A tyrosine in a strand, flanked by an asparagine and an aspartate, is the landmark of this site, which also takes in one face of a nearby helix. The target is a T2SS/T4P/T4SS family ATPase from Staphylococcus carnosus, and the binder is a nanobody. Every structure and every verdict on binding here comes from computation, with no experiment behind it.

Target sequence: MKRLLDTILTDAISKNVSDIHFIPIEKEVIIKFRIHDDLINYDNIEILTYLKLLTFMKFQAVLDVSNYHQAQSGQTTFKHQKLYNLRVSTLPLSLGIESCVIRLSPQYFYQDTDRDGPKHFYHLMNKKQGLILFTGPTGVL

Starting nanobody: DVQLQASGGGSVQAGGSLRLSCVASQNNIAGFNVGWYRQVPGSQRERVALILGSAPQYAGSVEGRFTISRDNAKNSIYLQMNNLKPEDSAVYYCRAIYGREYWGQGTQVTVSS

The two are predicted to dock like this:
């Protein structure tokens, strides 16, 4: 399960994805990537594979694996070139099945700069962490 | 748009092997997820194998006997099928997806007892 999750996360990072949605439908689970304002079909996996993956994600995010009756949210990290925060959120559906969303946000390391052009950008980053969740792996914002 | 051309099907005795190929044209599929599906007349098309990113996944009925692979330099997808059984007889379709879904025309596999 770790290898499968790492593959999905790495591919999502390479495509500048903000959210990964796991949507169970009957015997399959649809995986969608959110890229800016669009939800793009990434692929489908079998429900049994998803249930194992979900258990692994709950362990990683310190969720209650035995609780599938209440919405849960937790956090973990993932490193690919740089460190990312992962917010794992689960939502009960029916028949003991849950949907899941992984929100990816890069951990941003502030540098003290005194340039006016980027200065307003740095002030926004200092005020609201969520406004900088799309920071690239290297280079300038 | 992507066009997929499947080949490598045929007739083989039980216990035999076949290698299916699927060549993409008109566009590169290196960033796509790819898979093989099969269909028996009168039944729904079923997933056989897929590569999700770089992680191969298999249906339980073919795990350990089939191997999916890809060669991005040749814009191609493969399915190595070993220890074939009569139950594996079907039309096999390749698929590539990223936002949109593209299907090959299918190739017939027939396994005799």
């Amino acid at each position: 399960m770790k290898r499968l999750l790492d593959t999905i996360l790495t591919d999502a990072i390479s495509k500048n994805v903000s959210d990964i949605h796991f949507i169970p439908i009957e015997k399959e689970v649809i995986i969608k990537f959110r890229i800016h304002d669009d939800l793009i079909n990434y692929d489908n996996i079998e429900i049994l594979t998803y249930l194992k993956l979900l258990t692994f994600m709950k362990f990683q995010a310190v969720l209650d694996v035995s609780n599938y009756h209440q919405a849960q949210s937790g956090q973990t990290t993932f490193k690919h070139q740089k460190l990312y925060n992962l917010r794992v959120s689960t939502l009960p559906l029916s028949l003991g099945i849950e949907s899941c969303v992984i929100r990816l946000s890069p951990q941003y390391f502030y540098q003290d700069t005194d340039r006016d052009g980027p200065k307003h950008f740095y002030h926004l980053m200092n005020k609201k962490q969520g406004l900088i969740l799309f920071t690239g792996p290297t280079g300038v914002l | 748009d992507v066009q997929l051309q499947a080949s490598g099907g045929g007739s083989v005795q039980a216990g035999g092997s076949l290698r299916l190929s699927c060549v993409a044209s008109q566009n590169n599929i290196a960033g796509f997820n790819v898979g093989w599906y099969r269909q028996v007349p009168g039944s729904q098309r079923e997933r056989v194998a897929l590569i999700l990113g770089s992680a191969p996944q298999y249906a339980g009925s073919v795990e350990g006997r089939f191997t999916i692979s890809r060669d991005n330099a040749k814009n191609s997808i493969y399915l190595q099928m070993n220890n074939l059984k009569p139950e594996d007889s079907a039309v096999y379709y390749c698929r590539a997806i990223y936002g949109r879904e593209y299907w090959g025309q299918g190739t017939q596999v027939t396994v005799s007892s």

Numbering runs sequentially along each chain rather than following an antibody scheme. In the starting model, the binder's Asn33, Leu52, Arg95, Ile97 and Gly99 gather around the target's Asn41, Tyr42 and Asp43. The binder's Ala55 and Tyr98 meet the helix, and its framework Arg47 forms a salt bridge with the target's Glu28. Each candidate is built on the current lead and compared with it, beginning with the starting nanobody.

The first candidate, I97T in CDR3, is disfavored by the calculation. The binder's Ile97 rests against the target's Asn41, whereas with threonine the complex has no reliable predicted arrangement. Threonine keeps the branched shape but is smaller and more polar, so the lost hydrocarbon surface may matter. The change is dropped.

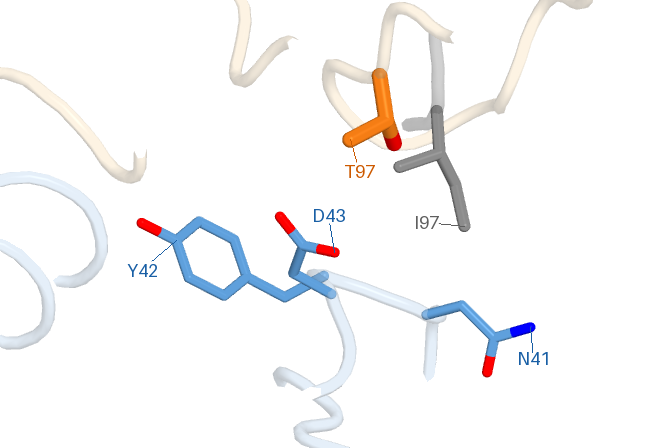
I97T beside the target's Asn41, Tyr42 and Asp43, with the old side chain in gray, the new one in orange and target residues in blue. Here and below, any dashes link polar atoms that lie close in one sampled model; the text follows the consensus of the predictions, so the two can differ.

N33V, in CDR1, is disfavored. The binder's Asn33 hydrogen bonds to the backbone of the target's Tyr42 and lies against both Tyr42 and Asp43. Valine has no side-chain group that could make that bond, which may be why the model cannot place this candidate with confidence. Asn33 stays.

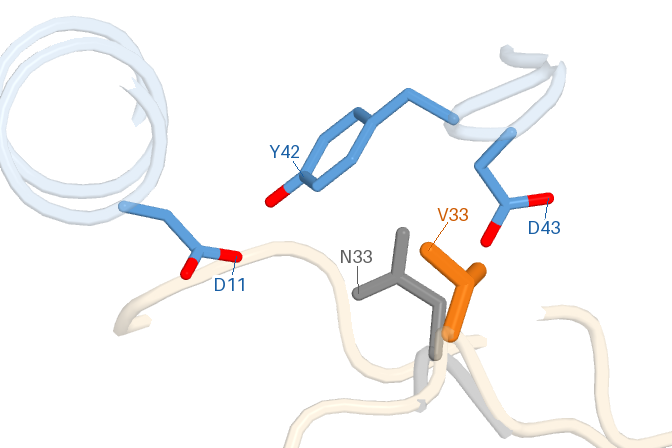
N33V overlaid on the earlier design's pose, near the target's Asp11, Tyr42 and Asp43.

Next come L52V, S54I, Y98R and G99S together, and the calculation disfavors the set. In the current lead's CDR2, Leu52 contacts the target's Ile8, Tyr42 and Asp43, while Ser54 only grazes Arg3 and Thr7. In CDR3, Tyr98 leans on the target's Lys15, and Gly99 makes a backbone-to-backbone hydrogen bond with Asn41. The candidate has no dependable binding mode, and this comparison cannot tell which change is responsible. None is kept.

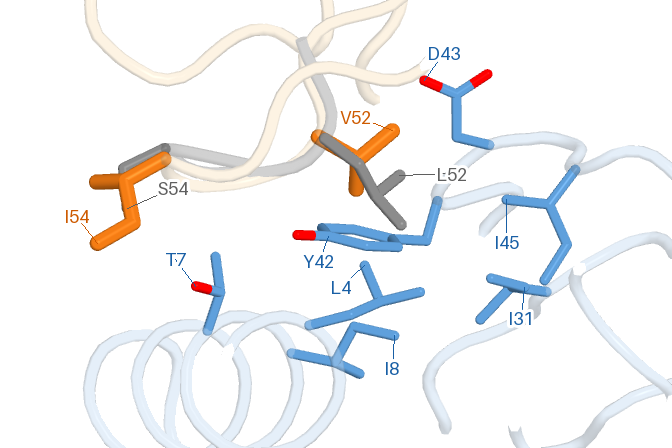
L52V and S54I overlaid on the earlier pose, with target residues including Thr7, Ile8, Tyr42 and Asp43.

Y98R on its own is disfavored by the calculation, and the docking is again uncertain. A tyrosine ring offers a neutral surface for the long side chain of the target's Lys15. Arginine would remove that ring and bring a positive charge near another, a plausible reason for the loss. This change could also account for the previous result, although it does not clear the other three. Tyr98 remains.

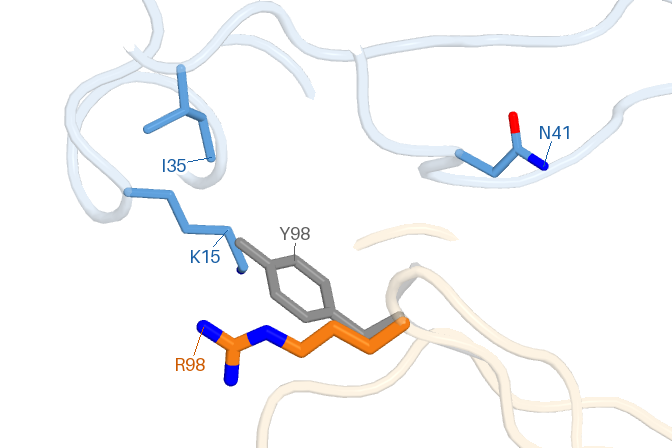
Y98R overlaid on the earlier pose, beside the target's Lys15, Ile35 and Asn41.

A candidate combining N28S, A55G, Q57F and Y98R is disfavored. Beforehand, the binder's Asn28 has no consistent contact, Ala55 sits on the target's Thr7, Gln57 brushes Leu4 and Thr49, and Tyr98 meets Lys15. Afterwards there is no trustworthy model of the interface. Since Y98R alone has the same effect, we learn little about its companions, and all four are discarded.

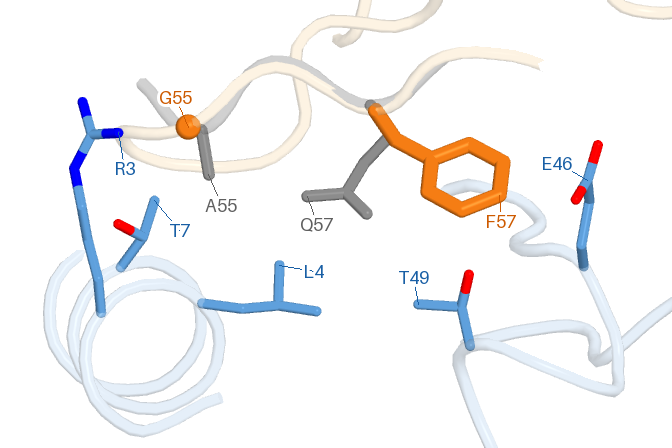
Q57F and A55G overlaid on the earlier pose, with the target's Arg3, Leu4, Thr7, Glu46 and Thr49.

With N33L, the calculation disfavors the candidate. Leucine is close to asparagine in size and shape, yet it leaves the binder's placement unresolved, as valine does. Neither can hydrogen bond to the backbone of the target's Tyr42, which suggests that the amide of Asn33 does something bulk cannot. The current lead is unchanged.

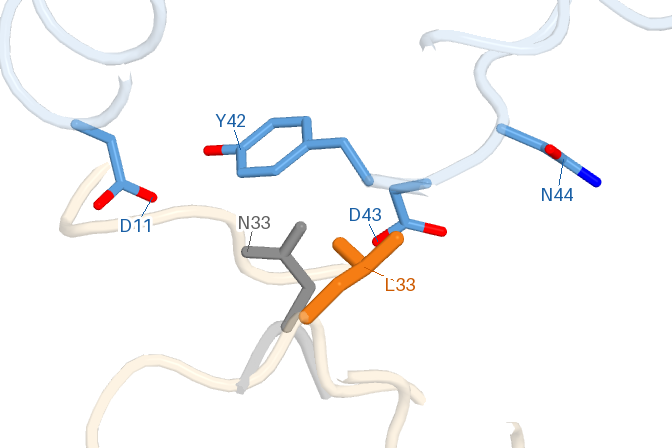
N33L overlaid on the earlier pose, near the target's Asp11, Tyr42, Asp43 and Asn44.

A55Y, in CDR2, is favored by the calculation. Alanine reaches only the target's Thr7, while tyrosine spreads across Arg3, Leu4 and Thr7. Residues three or four apart share a face of a helix, and a broad ring probably gains by covering the nonpolar parts of that face. This candidate becomes the current lead.

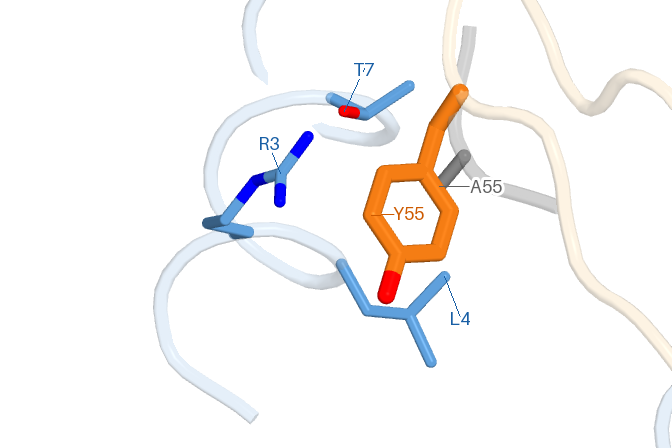
A55Y against the target's Arg3, Leu4 and Thr7.

The calculation on L50Q, also in CDR2, strongly favors the change. The binder's Leu50 hardly reaches the target's Asp43, but glutamine hydrogen bonds to Asp43 and to the backbone of Asn44. The binder's Arg47 gives up its own bond to that backbone in this model, evidently an affordable trade. The likely lesson is that this polar stretch of strand suits an amide, which can both donate and accept hydrogen bonds, better than a hydrocarbon. Gln50 joins Tyr55 in the current lead.

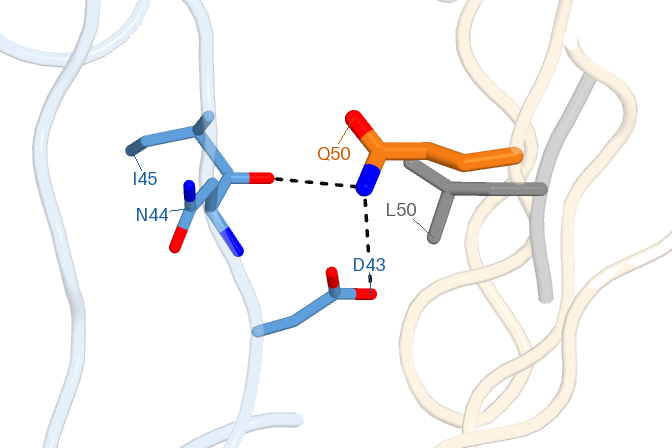
L50Q beside the target's Asp43, Asn44 and Ile45.

I97L is disfavored by the calculation. The binder's contact at this position moves from the target's Asn41 to Tyr42 and Asp43, and the contacts alone do not explain why that is worse. Leucine is about as hydrophobic as isoleucine but branches farther from the backbone. Taken with the threonine result, this hints that both shape and nonpolar character count here. Ile97 is retained.

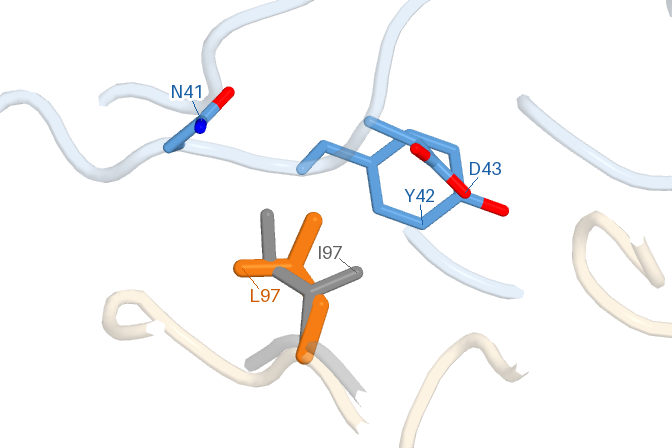
I97L beside the target's Asn41, Tyr42 and Asp43.

For Q57L, in CDR2, the calculation comes out in favor. Glutamine skims the target's Ile45 and Thr49, and leucine keeps those light contacts while just reaching Leu4. A nonpolar side chain may be more comfortable near Leu4 and Ile45, though such faint contacts are thin evidence. Leu57 is carried forward.

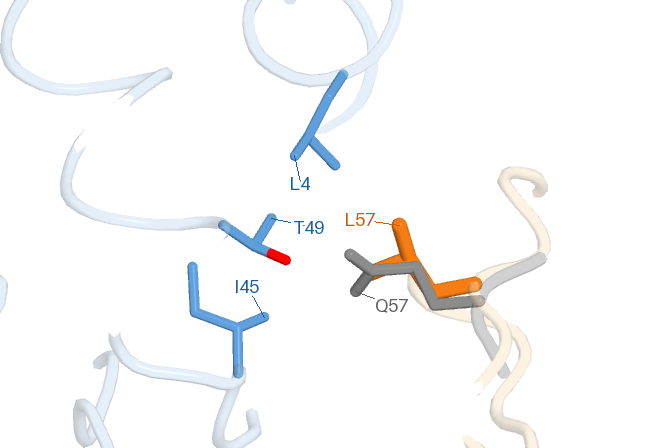
Q57L near the target's Leu4, Ile45 and Thr49.

G31E, L52I, G53A and S54T arrive in one candidate, which is favored by the calculation. In CDR1, Gly31 makes only glancing contact with the target's Lys15, whereas Glu31 forms a salt bridge with it, at the price of lying near the negative Asp11. In CDR2, Ile52 contacts Tyr42 but loses the hold Leu52 has on Ile8 and Asp43. Ala53 settles against Asp11, where glycine only brushes Thr7, Asp11 and Tyr42, and Thr54 grazes Thr7 just as serine does.

The salt bridge and the added methyl at position 53 are both reasonable sources of the gain, but no change is isolated, so the credit belongs to the group. All four enter the current lead.

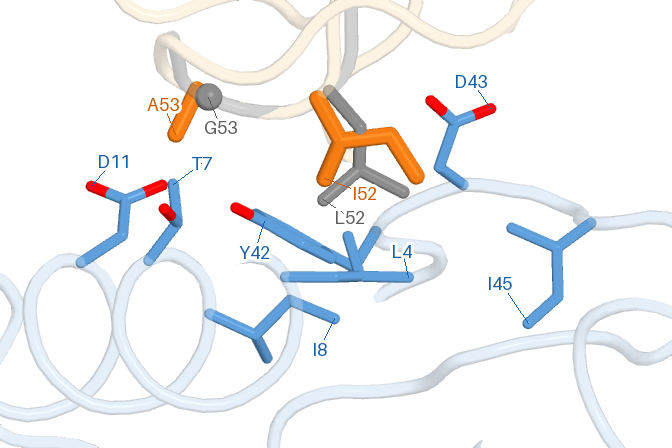
L52I and G53A among target residues including Thr7, Ile8, Asp11, Tyr42 and Asp43.

The combination of N28S, I52L, Y55G and I97F is strongly disfavored, and no convincing complex emerges. In the current lead, Asn28 still lacks a regular partner, Ile52 touches the target's Tyr42, Tyr55 covers Arg3, Leu4 and Thr7, and Ile97 now lies against Tyr42 and Asp43. Removing the Tyr55 ring is a natural suspect given the A55Y result, and phenylalanine may crowd position 97, but the effects cannot be separated. The set is rejected.

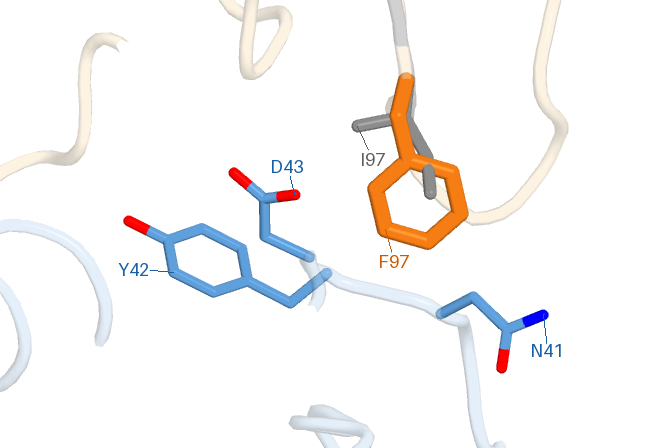
I97F overlaid on the earlier pose, beside the target's Asn41, Tyr42 and Asp43.

N33L, tried on the present background, is strongly disfavored by the calculation. The binder's Asn33 still bonds to the backbone of the target's Tyr42 and nestles against Tyr42 and Asp43, and with leucine the model again cannot settle on a placement. The gains made elsewhere apparently do not make this amide dispensable, so it stays.

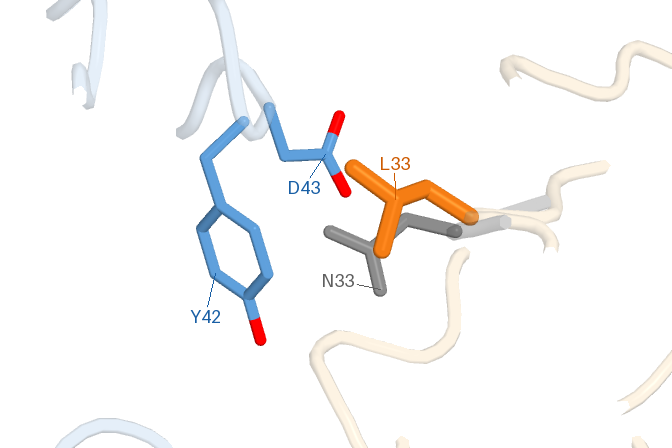
N33L beside the target's Tyr42 and Asp43.

The calculation on I52F disfavors the candidate. Isoleucine contacts the target's Tyr42, while phenylalanine extends to Leu4, Ile31, Tyr42, Asp43 and Ile45. Meanwhile the binder's neighboring Ala53 loses its contact with the target's Asp11. The ring may be bulky enough to shift the loop, a reminder that touching more of the target need not mean a better fit. Ile52 is kept.

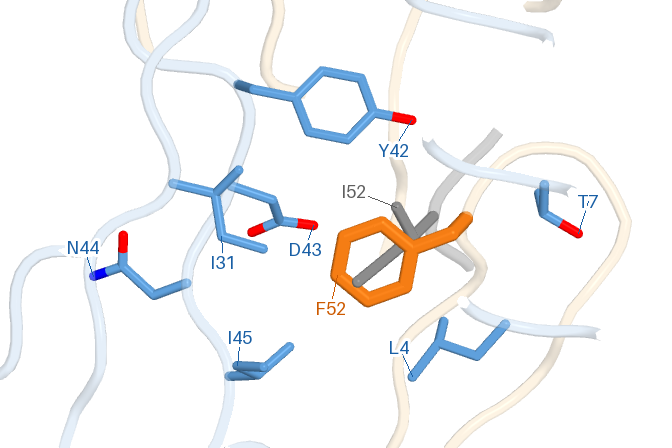
I52F among target residues including Leu4, Ile31, Tyr42, Asp43 and Ile45.

T54P is strongly disfavored by the calculation. Threonine and proline both make only marginal contact with the target's Thr7, so the contacts offer no explanation. Proline restricts the backbone and removes its NH, which could disturb the CDR2 loop that presents Ile52, Ala53 and Tyr55. Thr54 stays.

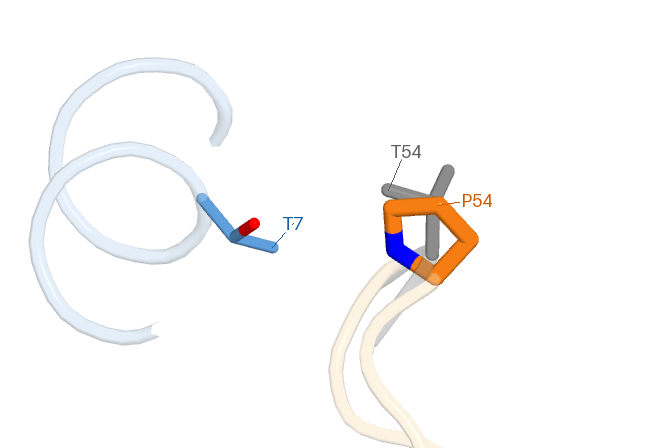
T54P near the target's Thr7.

The best design overall carries G31E, L50Q, L52I, G53A, S54T, A55Y and Q57L. The calculation strongly favors it over the start, and its interface is predicted with confidence. In this model the binder's Leu57 rests on the target's Leu4, and Arg47 again bonds to the backbone of Asn44 while also contacting Ile45.

Final nanobody: DVQLQASGGGSVQAGGSLRLSCVASQNNIAEFNVGWYRQVPGSQRERVAQIIATYPLYAGSVEGRFTISRDNAKNSIYLQMNNLKPEDSAVYYCRAIYGREYWGQGTQVTVSS

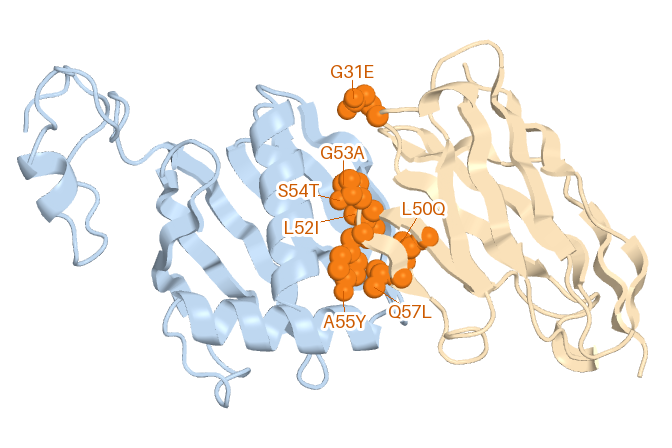
The whole final complex, with the target in pale blue, the binder in pale orange and the side chains that differ from the start as orange spheres.

Along the target's strand from Asn41 to Asn44, the predictions favor polar partners that include its backbone in their hydrogen bonding. The best supported are the binder's Asn33, facing Tyr42, and Gln50, facing Asp43 and Asn44. Around them, Gly99 pairs with the backbone of Asn41, and Arg95 and Arg47 form salt bridges with Asp43 and Glu28, although the value of these three is not tested individually. Beside Tyr42, the predictions favor medium-sized aliphatic side chains, with isoleucine at binder positions 52 and 97.

On the helix, they favor a broad ring at binder position 55 over the target's Arg3, Leu4 and Thr7, a leucine at 57 near Leu4, and a tyrosine at 98 against Lys15. Glu31 and Ala53 fit this face too, but are supported only as part of a group. The things to avoid in the binder, by these predictions, are nonpolar side chains at 33 or 50, arginine at 98, threonine or leucine at 97, phenylalanine at 52 and proline at 54.